Target, a transcription elongation factor from Alphaproteobacteria: MSKTDRTALKRKLKQAMLDLEAAELATAQEHYARLLEESKLDDREGHDNSDIAEARENADLAAAFDHPVKDHHAKIDVLENMDFAPCDVIGPGAVVRLGRRRFVVSVSTSEFTFEGDTYMGISQQSPIYKAMDGLEAGETFAFNGRDVKVDEVF

Starting design, an 88-residue minibinder: LLKEKFEKVKDKEDLKEFIEEIKEEYKDEKLEITSKEYKRKTKEGYAIVELVRVYIEKLGQIITFILVIGFNKDGTVSERANASVASN

The two are predicted to dock like this:
Amino acid sequence: MSKTDRTALKRKLKQAMLDLEAAELATAQEHYARLLEESKLDDREGHDNSDIAEARENADLAAAFDHPVKDHHAKIDVLENMDFAPCDVIGPGAVVRLGRRRFVVSVSTSEFTFEGDTYMGISQQSPIYKAMDGLEAGETFAFNGRDVKVDEVF
Amino acid sequence: LLKEKFEKVKDKEDLKEFIEEIKEEYKDEKLEITSKEYKRKTKEGYAIVELVRVYIEKLGQIITFILVIGFNKDGTVSERANASVASN
């Protein structure tokens, strides 16, 4: 793959990830707004152990809807400001192939398909990234008692 | 993709099968899976919220799957919503 082709691929990949986060944000906002209106998910003041457990469940549910919205905004900000230029060394913005999976060192995502291949975003705090940070294709690192080969970096 | 499979989950029985698919997909990985169910009164009747959190140790991230099923007062399904998100 030429340098120009990799640059175009990486630009499209960054945009695909931004589009993914934006779509998930819109979905999360819709679910939160609708469920809050329909279910009356309000905080409740605790009175005893039963009320405390119910309050924790309500807070957990509210966090499950609210945290995705805040997380998506933060991820979009990280992606927008990250350099996705093609690279040979594992670091922020790099795509790393380990076997059949392509990891994008950026933000955490679920698996997604991009141009026929399976990708997954991983954060810069992920254990697998910390283990391989600074390596190049062909190098090997130990992770969870296994030797892992870096198959590609771009 | 698990996300695409989750979009087809319509009820708790589908969700149970989906959780088994997660375990099979990541059978060689260290996972922690929790699920919770919430029931809330709504204008239309009530809603059931199923929340499944999957912690994947090597990635240091949680994938949260949320299924909302709305019911009319007569017990028929009024709506469904499926969402998933990855976080640290």

The binder's sheet lies against target helices, where hydrophobic Leu61, Ala64 and Phe65 sit near charged Arg34, Glu38 and Glu57. The site continues over target strands and loops, including Arg101, Ser108 to Phe112, and Met120. All structures and outcomes here are computed, with nothing measured in the lab.

## Ala86 to Gln

Predicted binding with Ala86 to Gln worsens. In the binder's fourth strand, alanine rests against target Ser108 and Thr109, and its backbone hydrogen-bonds to target Lys75. Glutamine bonds to target Ser110 but gives up the Ser108 and Lys75 contacts, apparently a poor trade.

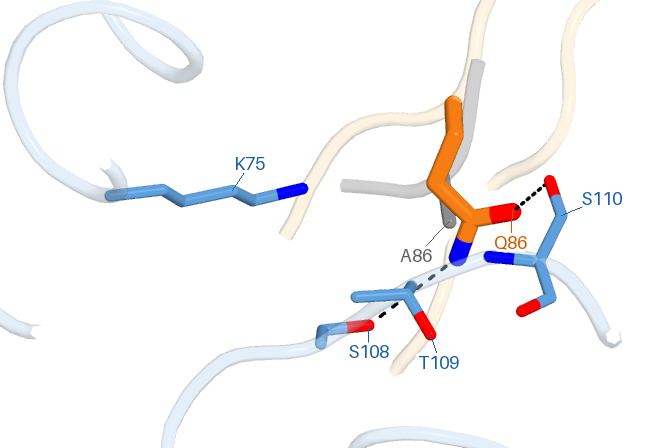
Ala86 to Gln, with the old side chain gray, the new one orange, and target Lys75, Ser108, Thr109 and Ser110 blue. Each close-up shows one of several predicted models, with close polar atoms joined by dashes; the text goes by what most predictions agree on, which may be fewer bonds.

## Arg53 to Lys

Consider Arg53 to Lys: it leaves predicted binding about the same. This second-strand arginine only grazes target Ala64, and lysine finds no lasting partner, so little seems to be at stake.

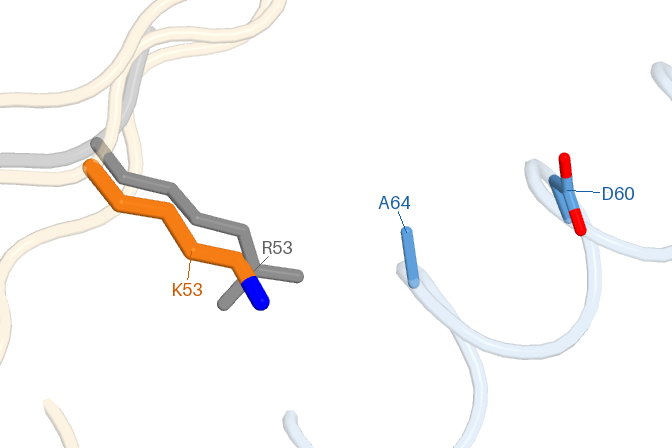
Arg53 to Lys, with target Asp60 and Ala64.

## Arg53 to Met

In this binder, Arg53 to Met does not appreciably alter modelled binding. Methionine also lacks a stable target contact, suggesting that the positive charge is dispensable. The starting sequence remains the working design.

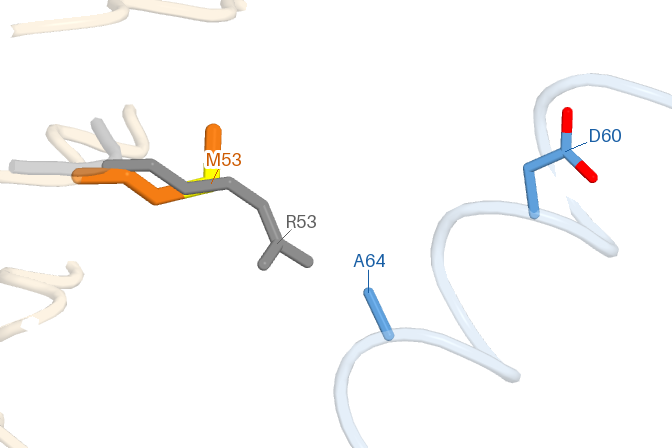
Arg53 to Met, with target Asp60 and Ala64.

## Lys58 to Asp

Computed binding with Lys58 to Asp improves. The loop lysine lies against target Phe143 and shares a backbone hydrogen bond with target Ile128, whereas aspartate only brushes these and Asn144. The gain may come from a shift in pose, which pairs binder Arg40 and Lys41 with target Glu38 and Asp51. Asp58 enters the working design.

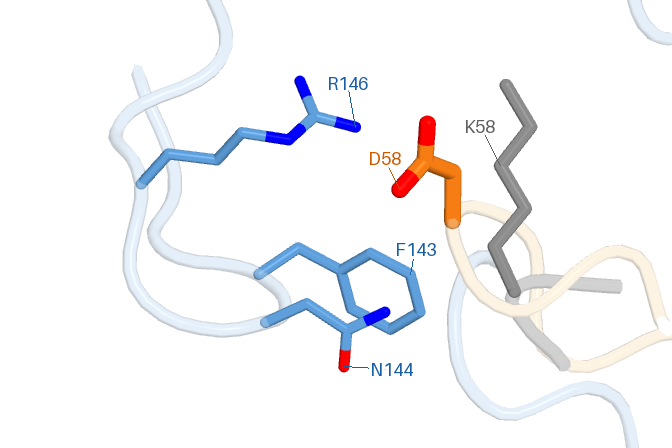
Lys58 to Asp, with target Phe143, Asn144 and Arg146.

## Ile63 to Thr

Take Ile63 to Thr, which hurts predicted binding. The third-strand isoleucine packs against target Ser110, which the smaller, polar threonine hardly reaches. The binder moves and loses the salt bridges just gained, probably adding to the cost.

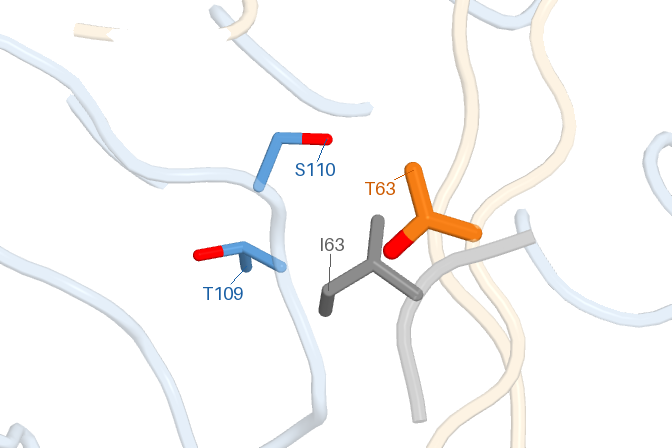
Ile63 to Thr, with target Thr109 and Ser110.

## Ala81 to Tyr

Here, Ala81 to Tyr reduces expected binding. The fourth-strand alanine fits against target His31 and Phe65, while tyrosine keeps only the former. Its ring may be too bulky, since the pose shifts and binder Lys3 and Lys41 lose salt bridges.

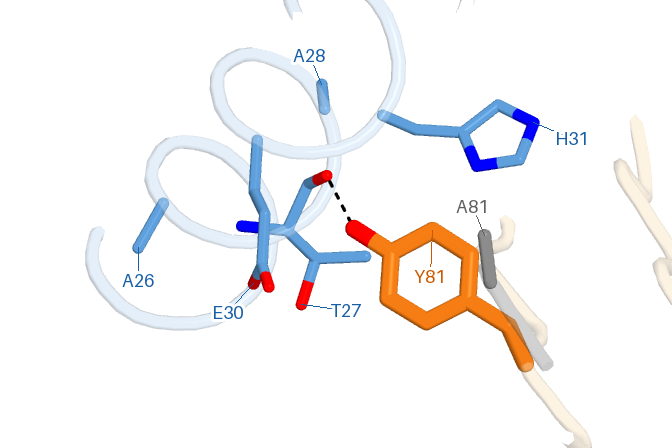
Ala81 to Tyr, with target Thr27, Glu30 and His31.

## Asn82 to Pro

Predicted binding with Asn82 to Pro holds. Proline loses this fourth-strand position's backbone hydrogen bond to target His31, touching it and Thr27 only lightly. New bonds from binder Gln61 to the target backbone may compensate. The change is not kept.

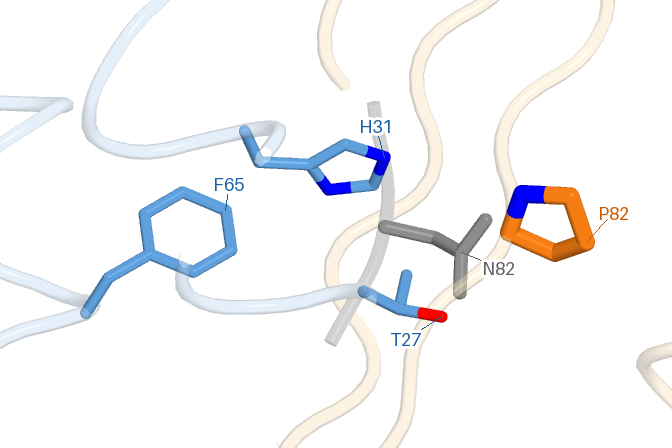
Asn82 to Pro, with target Thr27, His31 and Phe65.

## Ala47 to Ser

Next is Ala47 to Ser, which makes little difference to computed binding. The second-strand alanine has no regular target partner, and serine merely skims target Glu38. The pose shifts, exchanging contacts elsewhere, and alanine stays.

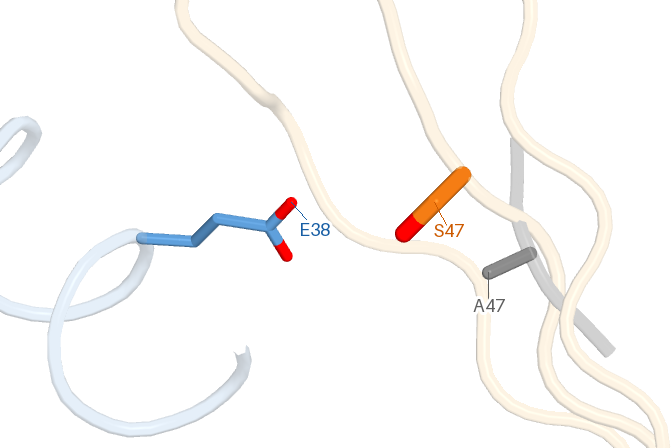
Ala47 to Ser, with target Glu38.

## Gly70 to Arg

In this binder, Gly70 to Arg boosts predicted binding. Where glycine makes no lasting contact, arginine reaches from the third strand to form a salt bridge with target Glu38 and lie along target Arg34. These contacts plausibly outweigh repulsion between the two arginines, though the pose also moves. Arg70 is carried forward.

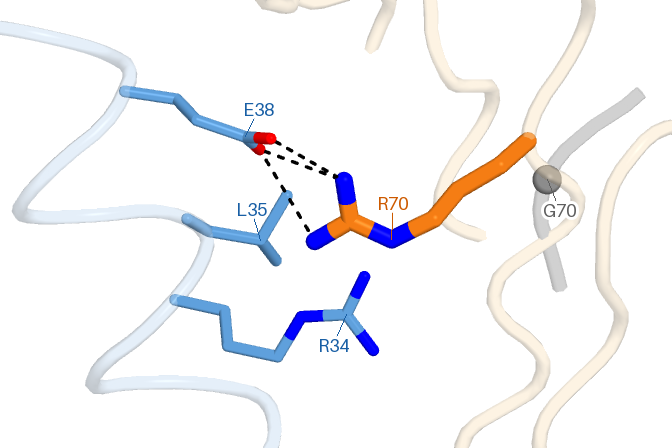
Gly70 to Arg, with target Arg34, Leu35 and Glu38.

## Ser84 to Phe

Modelled binding with Ser84 to Phe holds. On the fourth strand, the ring packs against target Glu24 and Ser110, which serine only grazes. Binder Lys3 and Arg40 each lose a salt bridge, perhaps cancelling the benefit, and serine stays.

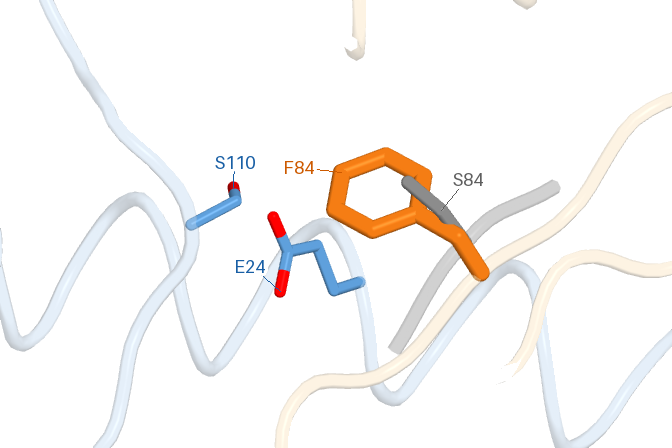
Ser84 to Phe, with target Glu24 and Ser110.

## Leu59 to Phe

Consider Leu59 to Phe: it helps predicted binding. The loop leucine already meets target Phe103 and Met120, and phenylalanine adds target Arg101. The larger ring seems to cover this mostly hydrophobic patch better, while binder Glu25 gains backbone hydrogen bonds to target Arg100 and Arg101. Phe59 joins the working design.

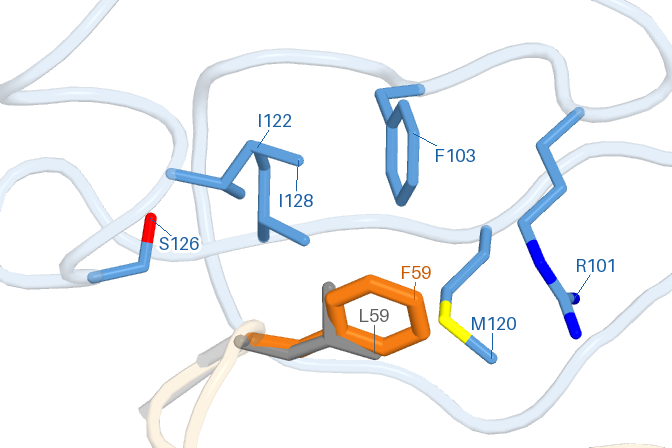
Leu59 to Phe, with target Arg101, Phe103 and Met120.

## Leu1 to His

Here, Leu1 to His reduces computed binding. At the binder's N-terminus, leucine rests on target Glu111 and Phe112. The more polar histidine keeps only the glutamate contact, so lost hydrophobic packing is the likely cost.

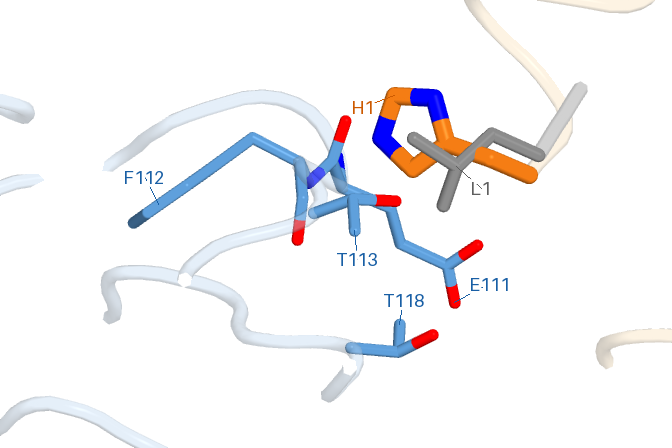
Leu1 to His, with target Glu111 and Phe112.

## Ala81 to Glu

Expected binding with Ala81 to Glu holds. Alanine by now only brushes target His31, whereas glutamate packs against it and forms a salt bridge with target Arg34. A flexible side chain may fit more easily than tyrosine's ring, but the added contacts bring no clear gain, and alanine stays.

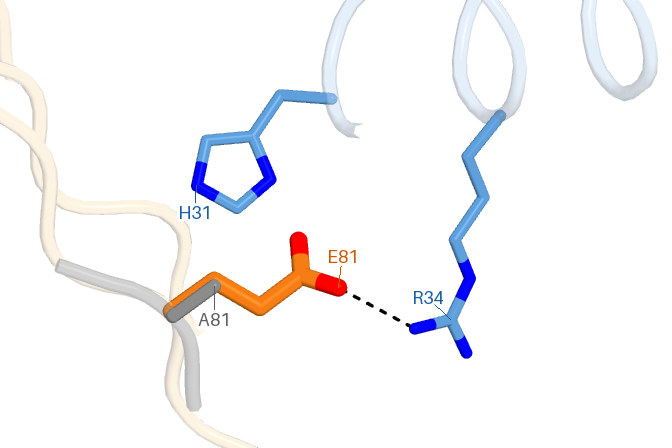
Ala81 to Glu, with target His31 and Arg34.

## Lys30 to Met

Take Lys30 to Met, which hurts modelled binding. The loop lysine scarcely reaches target Asn144 and methionine has no stable partner, so direct contacts explain little. The cost may lie in a shifted pose that breaks bonds from binder Glu25 to target Arg100 and Arg101.

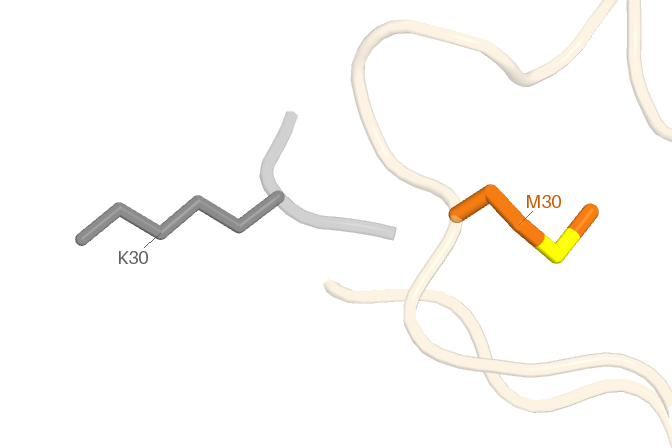
Lys30 to Met, with no target residue near enough to draw.

## Thr42 to Lys

In this binder, Thr42 to Lys sharply reduces predicted binding. The loop threonine sits against target Glu38, while lysine instead forms salt bridges with target Glu45 and Asp51. The pose shifts and binder Glu25 again loses bonds to target Arg100 and Arg101, suggesting that a local attraction can pull the wider interface out of place.

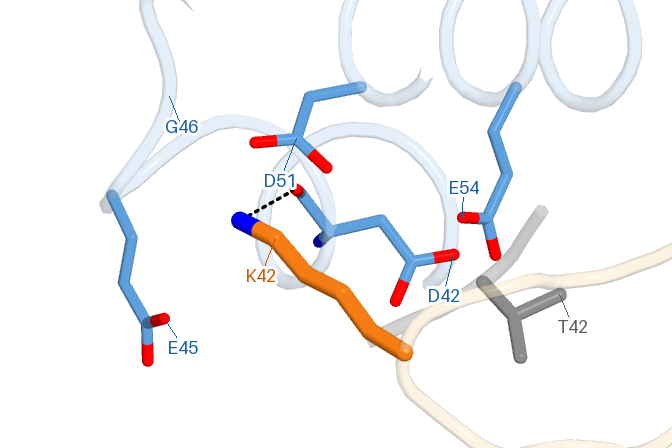
Thr42 to Lys, with target Glu45, Asp51 and Glu54.

## Leu1 to Phe

Computed binding with Leu1 to Phe worsens. Phenylalanine loses leucine's contact with target Phe112 and only skims target Glu111. Since both rings tried here lose ground, shape probably matters as well as hydrophobicity.

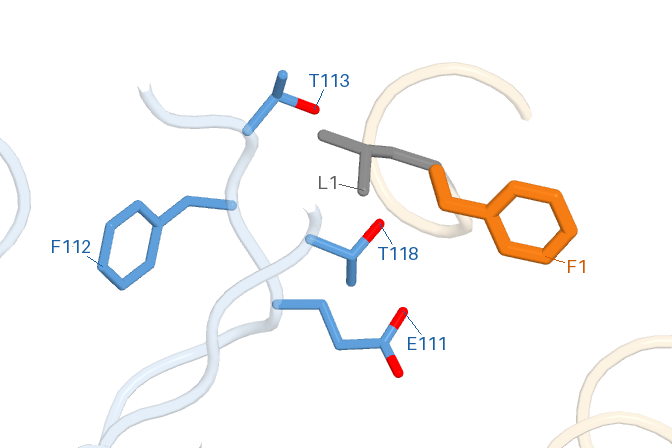
Leu1 to Phe, with target Glu111 and Phe112.

## Tyr38 to His

Consider Tyr38 to His: it leaves predicted binding about the same. On the first strand, histidine retains tyrosine's packing against target Glu57 and Asp60. It exchanges contact with target Leu61 for a hydrogen bond to that aspartate, seemingly an even trade, and is not kept.

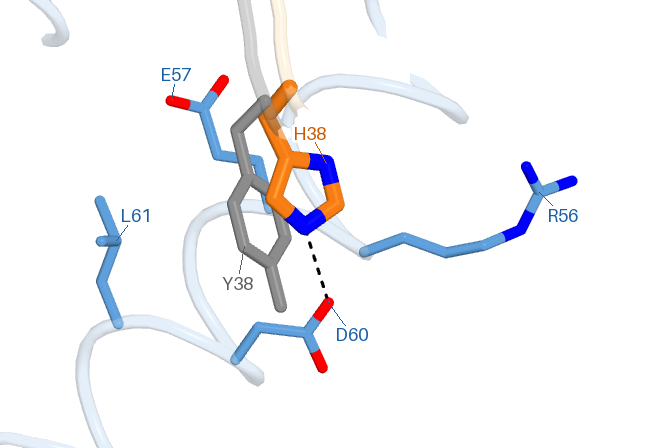
Tyr38 to His, with target Glu57, Asp60 and Leu61.

## The resulting design

The best design combines Lys58 to Asp, Gly70 to Arg and Leu59 to Phe. Its interface is confidently modelled, and its predicted binding is far better than that of the start.

Final sequence: LLKEKFEKVKDKEDLKEFIEEIKEEYKDEKLEITSKEYKRKTKEGYAIVELVRVYIEDFGQIITFILVIRFNKDGTVSERANASVASN

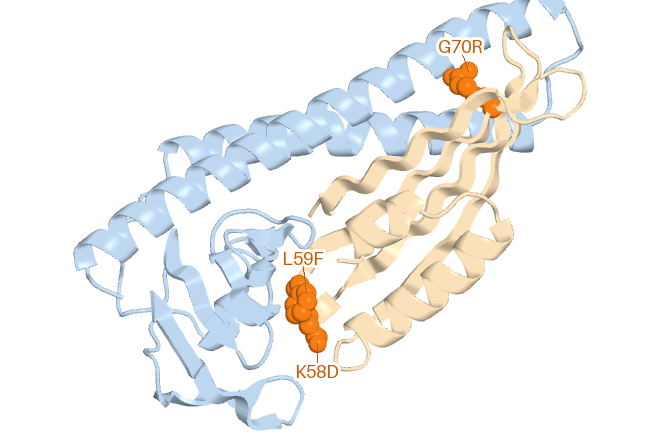
The final complex, with the target pale blue, the binder pale orange and the changed side chains as orange spheres.

## What this target wants

The predictions favor an aromatic ring at binder position 59 against target Arg101, Phe103 and Met120, and a long, positive side chain at binder position 70 to reach target Glu38. They prefer aspartate to lysine at binder position 58, which in the final model hydrogen-bonds to target Asn144. Binder Glu25, never itself changed, appears to anchor the pose at target Arg100 and Arg101, while binder Leu51 and Ile66 cover target Ala64 and Phe65.

They also favor keeping the binder's aliphatic Leu1 and Ile63, compact Thr42 and Ala86, and charged Lys30. Binder positions 38, 47, 53, 82 and 84 tolerate the changes tried. The models argue against rings at binder position 1, tyrosine at 81 and especially lysine at 42, where new local salt bridges come with losses elsewhere in the interface.